Researcher: The target is the UPF0102 protein GA0070611_6014 from Micromonospora: MIVSLSTVPSVVHRLRFPADGTGPVRRTVSAMTKRNQAVGAYGERCAVRHLIETGLRPVARNWRCPDGEIDIIAWDGAVLAFCEVKTRRTDDFGTPTEAVVPAKARRLRGLAARWLAETGATADEVRFDVLAVRLPVAGPARVEHLKGAF

The starting binder is a nanobody, numbered sequentially along its chain: QVQLVESGGGLAKPGGSLRLSCVATGTIDRIDLMGWYRQAPGKDRELVAEIFSSGATNYADSVKGRFTISRDDAKNAVYLQMSDLKSEDTAVYYCNILVRLRGAPGREVYDYWGQGTRVTVSS

The two are predicted to dock like this:
Amino acid sequence: MIVSLSTVPSVVHRLRFPADGTGPVRRTVSAMTKRNQAVGAYGERCAVRHLIETGLRPVARNWRCPDGEIDIIAWDGAVLAFCEVKTRRTDDFGTPTEAVVPAKARRLRGLAARWLAETGATADEVRFDVLAVRLPVAGPARVEHLKGAF
Amino acid sequence: QVQLVESGGGLAKPGGSLRLSCVATGTIDRIDLMGWYRQAPGKDRELVAEIFSSGATNYADSVKGRFTISRDDAKNAVYLQMSDLKSEDTAVYYCNILVRLRGAPGREVYDYWGQGTRVTVSS
Repeated sequence: MIVSLSTVPSVVHRLRFPADGTGPVRRTVSAMTKRNQAVGAYGERCAVRHLIETGLRPVARNWRCPDGEIDIIAWDGAVLAFCEVKTRRTDDFGTPTEAVVPAKARRLRGLAARWLAETGATADEVRFDVLAVRLPVAGPARVEHLKGAF
Repeated sequence: QVQLVESGGGLAKPGGSLRLSCVATGTIDRIDLMGWYRQAPGKDRELVAEIFSSGATNYADSVKGRFTISRDDAKNAVYLQMSDLKSEDTAVYYCNILVRLRGAPGREVYDYWGQGTRVTVSS
């Protein structure tokens, strides 16, 4: 039995300016960027809960370096999973999970190699996963864990 | 089945320090994730810091280098050492845990929130 309040639509986490400031000077903050950060932050929280609930052991979240970000890093037994979280706010019953773009997969692999080098962690097997989070208007978040999706 | 008791909030001056504490009591088997969130007036609740049972931590960019999270699993407690406080840190701070309960199905993880402790930073 789970006793929890899964309603979060009234609480929106807002973060300012997710991009680093090393690029060109002309930057503007869009309402879409702020809203996407809040939705993404909640979706990542849902994903972390799902991973723990299904037996994975997170060891890092929102790891950043100059080249990008890894959303969640977790052990799935002896396999080290590097996870991308994709969050949608609509209740889109039956919608296929978005395909992973090859360039994004290559970037995630590079970020994972950097994380391993920085932390000194060793793993005999690594895997690259997607967590698809759907935030319906009513009811609990739905999380689909696509293991090895990259 | 689990209660979270927060303490350590209050009034501080800019540049000052506070230490928040949160103790979880109840039918706890283990706590997989402990964290602090905050909500300033007119703003959304945001993650401040979290710490996994592995000891791995995650901090909001706005608090890195100033705040330190730690946990004491023997006491089922999580702490937030806040240093170099700024007026922007004024908020209600909430403790959050993801916990496994004794006597519950072994794979289920439960989400609990504290009632909040207020931190006010003013000159």

Modeller: Every structure and outcome here is computed, with no assay behind it.

Researcher: Could A56S+N96Y give the binder a tighter hold on the target?

Modeller: Yes, a tighter hold is predicted. In CDR2, serine rests against the target's V59, as alanine did. In CDR3, N96 only grazed the target's helical R45, whereas tyrosine packs against it, plausibly because a flat ring suits arginine's broad surface. The pose shifts: the binder's Y37 gains a hydrogen bond to the target's R61 and its V109 backbone gains one to the target's E53, while its D111 loses a salt bridge with R45. Neither mutation can be credited alone, and the pair becomes part of the parent sequence.

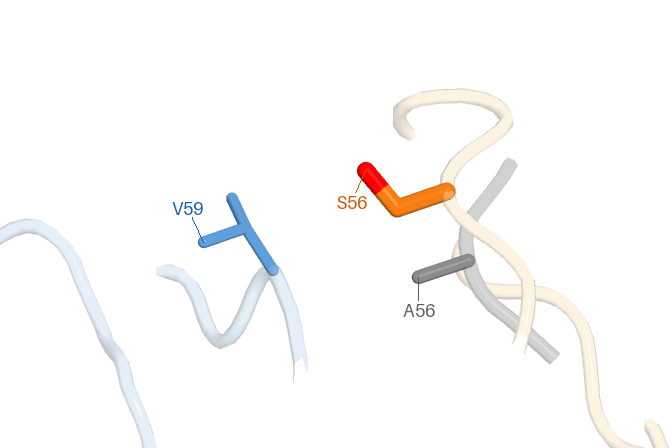
A56S beside the target's V59, with the old side chain in gray, the new one in orange and target residues in blue. Dashes in these pictures mark polar contacts in a single prediction; the text follows the consensus of the predictions, so the two can differ.

Researcher: Does L98Y weaken binding?

Modeller: Yes, predicted binding is far weaker. L98, in CDR3, lies against R49 on the target's helix, and with tyrosine there is no reliable pose. Leucine probably fits closely along the arginine's hydrocarbon stem, in a way that a longer, rigid ring cannot. The parent sequence keeps L98.

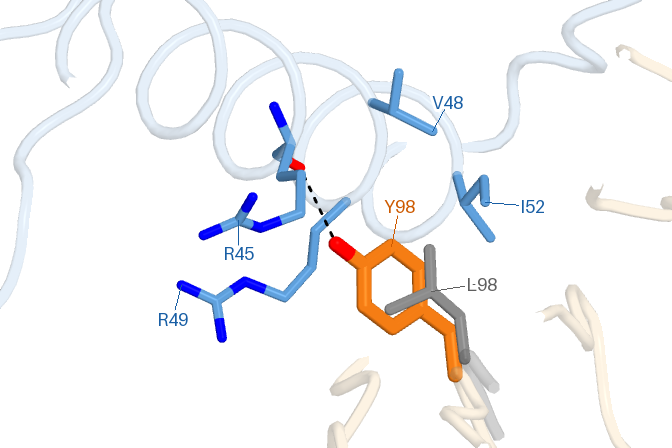
L98Y with the target's R45, V48, R49 and I52.

Researcher: True or false: L98A+R107Y would boost the binder's affinity for the target.

Modeller: False; predicted affinity drops sharply, and no convincing complex forms. Alanine removes most of the side chain that met the target's R49, and tyrosine replaces a CDR3 arginine that hydrogen-bonds to the backbone of the target's E53. Either loss could be responsible, and neither mutation is kept.

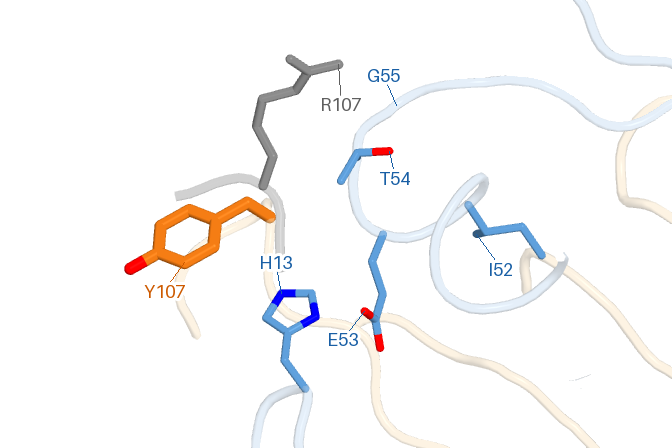
R107Y with the target's I52, E53, T54 and G55.

Researcher: Could E50W+E108K tighten the hold?

Modeller: No, the modelled hold is much looser, with no dependable pose. The binder's E50, in CDR2, forms a salt bridge with the target's R61, which tryptophan cannot do. E108, in CDR3, only brushes the target's E53. That makes the lost charge pair the likelier cause, though the mutations come together.

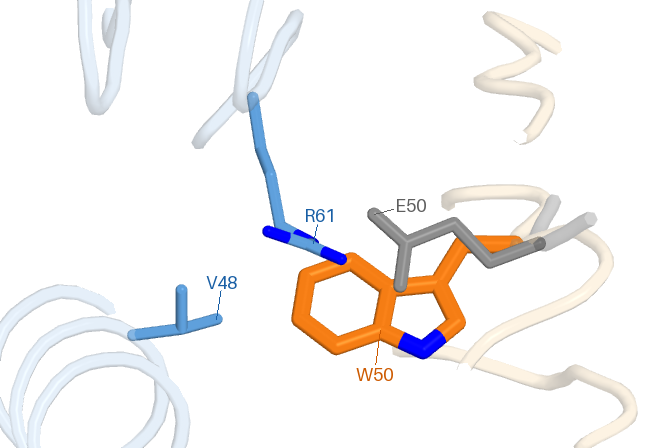
E50W with the target's V48 and R61.

Researcher: Does E50Y+R107H weaken binding?

Modeller: Yes, greatly, according to the prediction, which cannot place the binder with confidence. Tyrosine again removes the negative charge facing the target's R61, and histidine may be too short to reach the target's E53 backbone as R107 does. The parent sequence stays as it is.

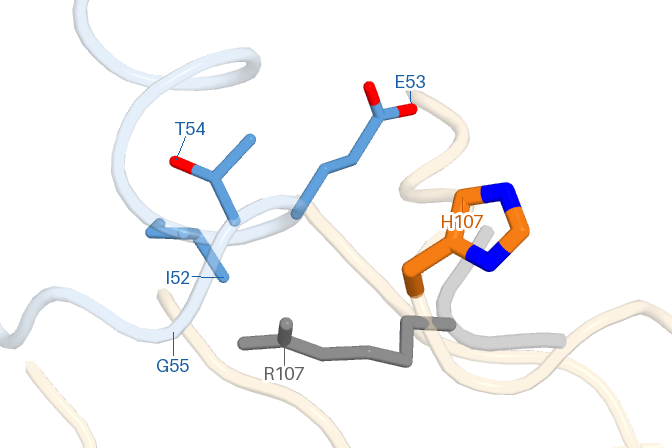
R107H laid onto the parent's pose, near the target's I52, E53, T54 and G55.

Researcher: True or false: N58W+V109R would raise affinity.

Modeller: False; computed affinity falls steeply and the pose becomes uncertain. The binder's N58, in CDR2, lies against the target's R61 and hydrogen-bonds to its backbone. V109, in CDR3, nestles against the target's R49 and E53. Both replacements are much larger, and the arginine would bring positive charge close to R49, so either could disturb the fit.

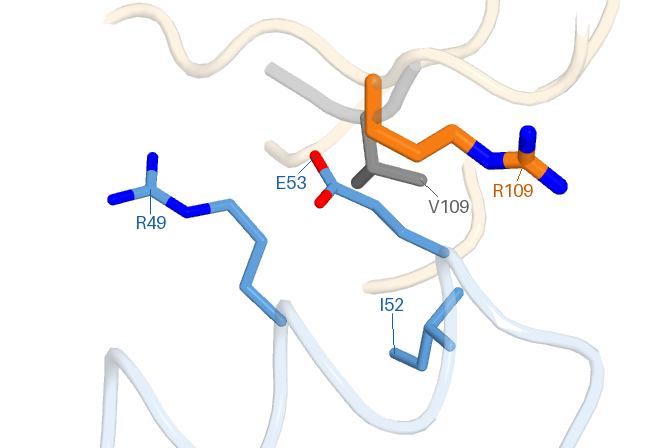
V109R with the target's R49, I52 and E53.

Researcher: Could F52Q+R107N give a firmer grip?

Modeller: No, a far looser grip is expected, without a settled pose. The binder's F52, in CDR2, packs against the target's P58, and aromatic rings make good partners for proline. Glutamine gives up that ring, while asparagine probably lacks the reach for R107's bond to the target's E53 backbone. Their separate effects are unknown.

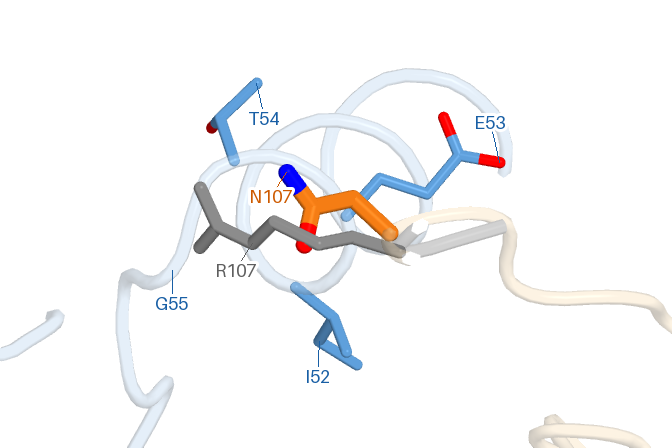
R107N laid onto the parent's pose, near the target's I52, E53, T54 and G55.

Researcher: Does N58W on its own weaken binding?

Modeller: Yes, the predicted loss is large, and again no pose is trustworthy. Asparagine's small amide seems suited to bonding with the target's R61 backbone, where tryptophan may be too bulky. This mutation is enough to account for the result with N58W+V109R, so the effect of V109R remains open.

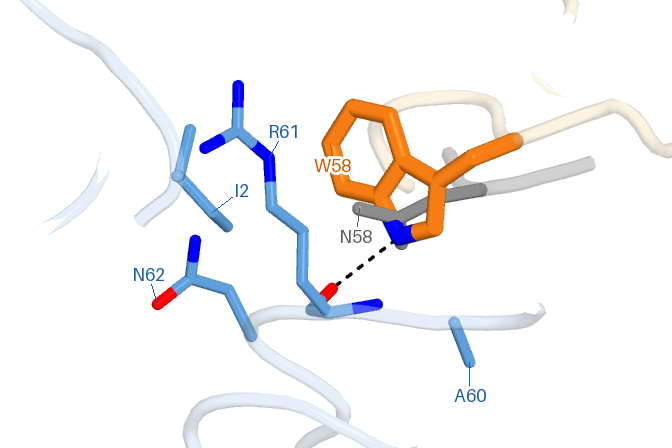
N58W with the target's A60, R61 and N62.

Researcher: True or false: D32I would improve affinity.

Modeller: False; modelled affinity goes far down, and the binder has no clear placement. D32, in CDR1, sits against the target's I52, so a hydrophobic replacement might seem a natural match. The contacts don't explain the result. Aspartate may help to shape the binder's loops, and it stays.

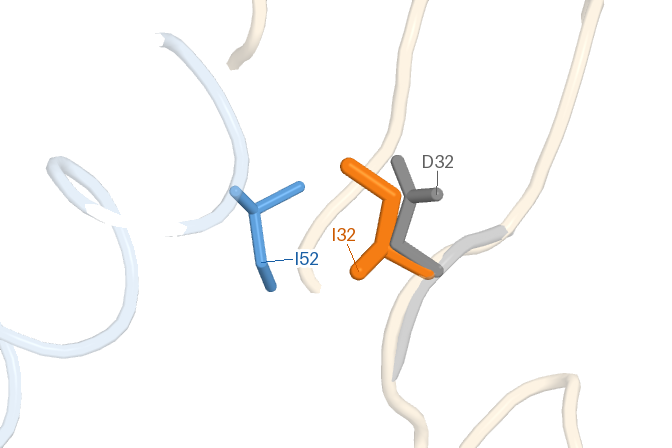
D32I laid onto the parent's pose, beside the target's I52.

Researcher: Could F52H+N58E make the hold tighter?

Modeller: No, it is predicted to be much looser, with no credible pose. Histidine offers the target's P58 a smaller, more polar ring. Glutamate might seem to suit the target's R61, but N58 bonds to that residue's backbone, and a longer acid with no side-chain donor may not substitute. Either mutation could explain the loss.

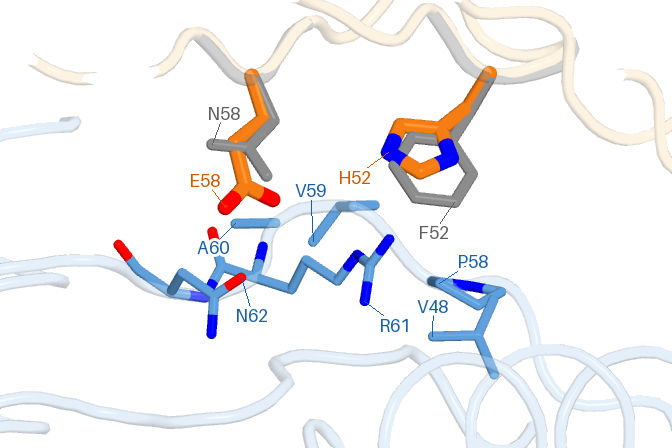
F52H+N58E laid onto the parent's pose, with the target's V48, P58, R61 and N62.

Researcher: Does S56I+L98W weaken binding?

Modeller: Yes, computed binding weakens severely and no stable arrangement emerges. Isoleucine adds branched bulk where serine meets the target's V59, and tryptophan puts a big ring where leucine meets the target's R49. Given L98Y, a poor fit at 98 is a reasonable suspicion, but S56I may contribute.

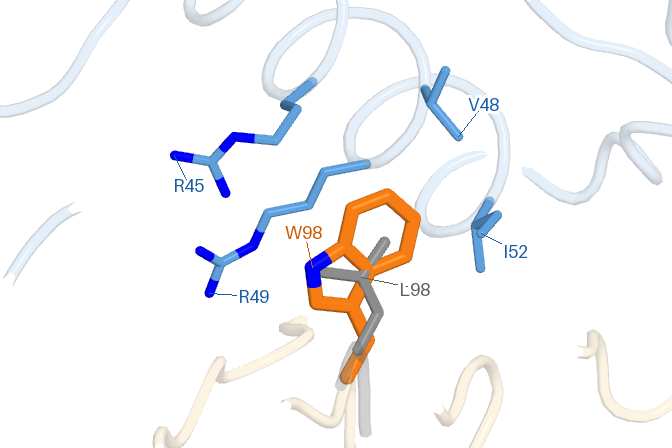
L98W with the target's R45, V48, R49 and I52.

Researcher: True or false: L98Y+R100I would boost affinity.

Modeller: False; expected affinity is far lower, and the pose is unresolved. The binder's R100, in CDR3, hydrogen-bonds to the backbone of the target's I52, which an isoleucine side chain cannot do. But L98Y, facing the target's R49, already has this effect alone, so we learn only that R100I doesn't rescue it.

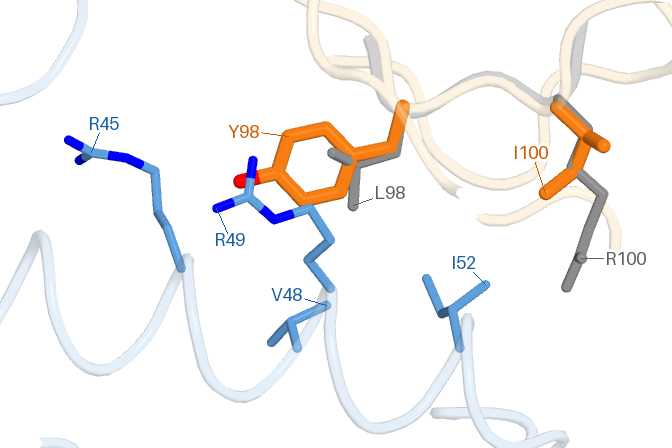
L98Y+R100I laid onto the parent's pose, with the target's R45, V48, R49 and I52.

Researcher: Could F52Y+E108R give the binder a tighter hold?

Modeller: Yes, the prediction is a tighter hold. Tyrosine preserves the aromatic packing against the target's P58 and adds a hydroxyl. Arginine at 108 only skims the target's E53, as glutamate did, though reversing the charge might ease repulsion. The essentially unchanged contacts don't explain the gain or show which mutation supplies it. Both join the parent sequence.

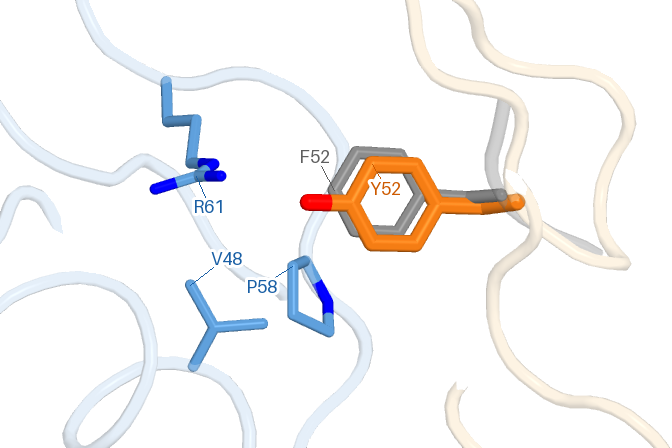
F52Y with the target's V48, P58 and R61.

Researcher: Does L98S+R108L weaken binding?

Modeller: Yes, it is modelled as far weaker, with no reliable docking. Small, polar serine gives up leucine's packing against the target's R49, while leucine at 108 removes a positive charge near the target's E53. That second contact is marginal, so I suspect L98S more. Smaller and larger residues at 98 both fare badly, although only tyrosine appears alone.

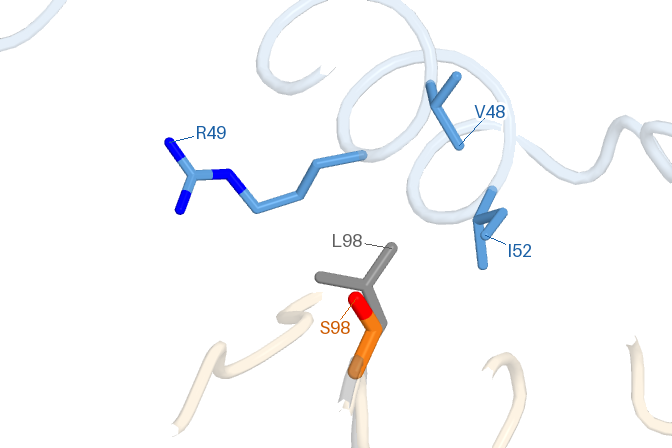
L98S laid onto the parent's pose, with the target's V48, R49 and I52.

Researcher: True or false: S54F would increase affinity.

Modeller: True, predicted affinity goes up. The binder's S54, in CDR2, has no consistent contact, whereas phenylalanine reaches R57 and P58 on the target's strand. The pose shifts, and the binder's Y52 now also meets the target's I52. The ring probably helps by covering surface that serine left unused. F54 enters the parent sequence.

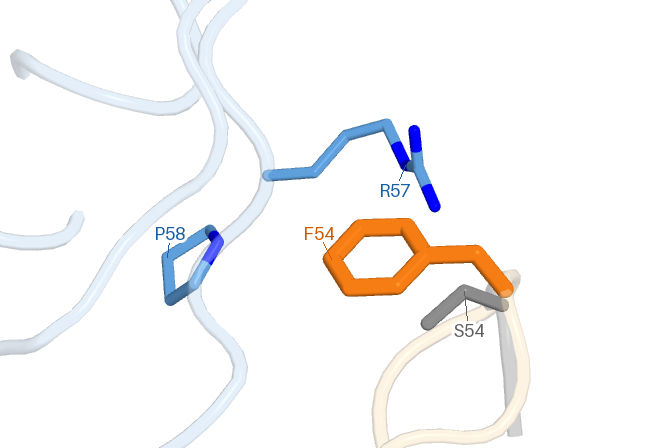
S54F with the target's R57 and P58, the old binder laid onto the new pose.

Researcher: Could F54D tighten the hold?

Modeller: No, the computed hold is looser. Aspartate still touches the target's R57 and forms a salt bridge with it, but loses the target's P58. As the pose shifts, the binder's Y52 leaves the target's V48 and I52, and its N58 leaves the target's A60. The new charge pair apparently cannot repay that lost packing, so F54 stays.

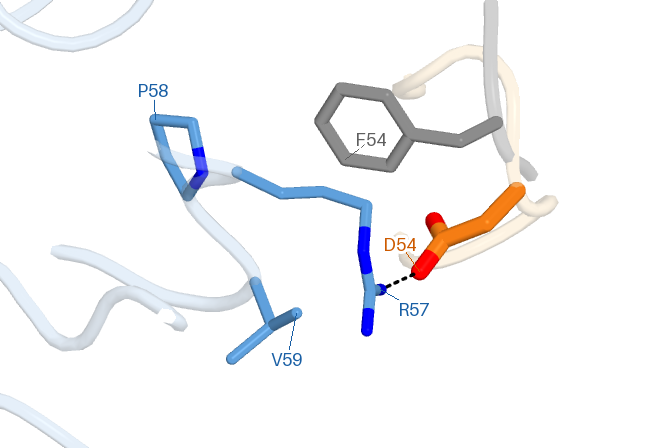
F54D with the target's R57, P58 and V59.

Researcher: Does Y52R+D111G weaken binding?

Modeller: Yes, predicted binding falls a long way, leaving no well-defined pose. The binder's Y52 covers the target's V48, I52 and P58, a nonpolar patch unlikely to welcome a charge. D111, in CDR3, by now forms a salt bridge with the target's R49, which glycine cannot make. Either loss may matter, and neither mutation is carried forward.

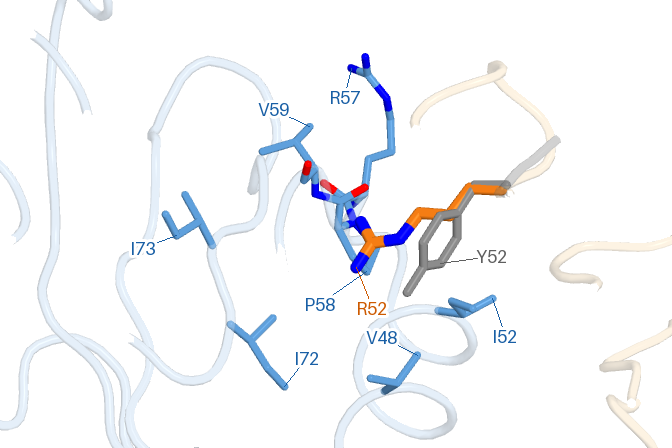
Y52R laid onto the parent's pose, with the target's V48, I52, R57 and P58.

Researcher: True or false: Y96K would boost affinity.

Modeller: False; modelled affinity is far lower. Tyrosine packs against the target's R45, whereas lysine finds no lasting contact and the binder takes a different pose. Losing the ring and bringing a positive charge toward an arginine probably both hurt, so Y96 stays.

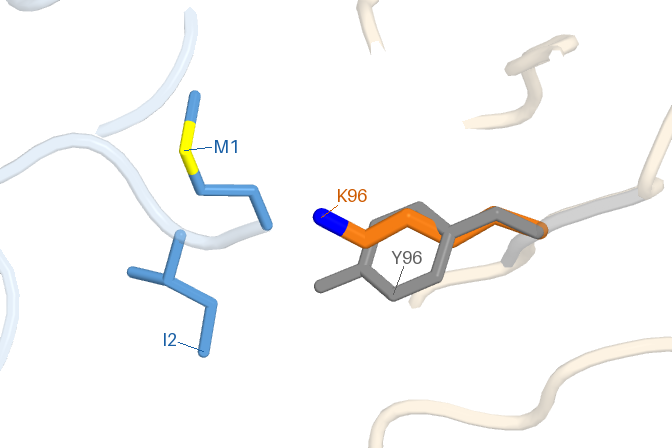
Y96K with the target's M1 and I2, the old binder laid onto the new pose.

Researcher: Which design is best overall?

Modeller: The one carrying F52Y+S54F+A56S+N96Y+E108R. It has a confidently modelled interface and is predicted to bind far better than the starting nanobody: QVQLVESGGGLAKPGGSLRLSCVATGTIDRIDLMGWYRQAPGKDRELVAEIYSFGSTNYADSVKGRFTISRDDAKNAVYLQMSDLKSEDTAVYYCYILVRLRGAPGRRVYDYWGQGTRVTVSS

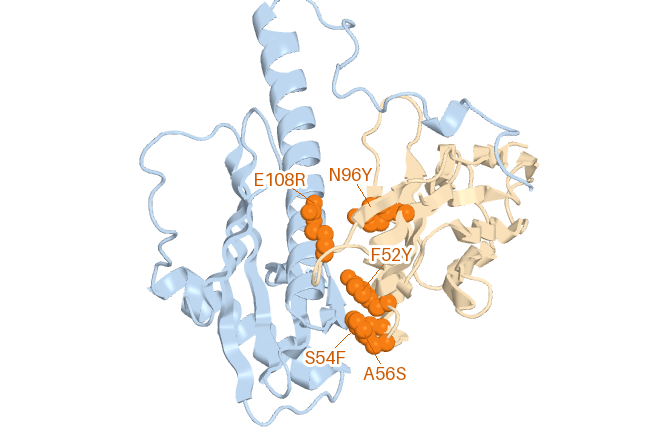
The final complex, with the target in pale blue, the binder in pale orange and side chains that differ from the start as orange spheres.

Researcher: What does this target want from a binder?

Modeller: The predictions favor aromatic rings against its arginines and nonpolar patches. The binder's Y52 covers the target's V48, I52 and P58, and its F54 covers R57 and P58. Its Y96 joins framework residues Y37 and W113 around the target's R45. Against the target's R49, the favored binder residues are the more compact L98 and V109.

Around that packing, the binder's acidic E50, D61 and D111 pair with the target's R61, R64 and R49, respectively. The binder's N58, R100 and R107 bond to the target's backbone at R61, I52 and E53, and its D32 rests against I52.

Single mutations argue most clearly against bulky rings at binder positions 58 and 98, isoleucine at 32, lysine at 96 and trading the ring at 54 for an acid. Paired mutations suggest, less firmly, keeping the acids at 50 and 111, the arginine at 107 and phenylalanine or tyrosine at 52. Overall, the predictions favor adding a ring where there is unused target surface, while preserving the close fits and polar contacts already in place.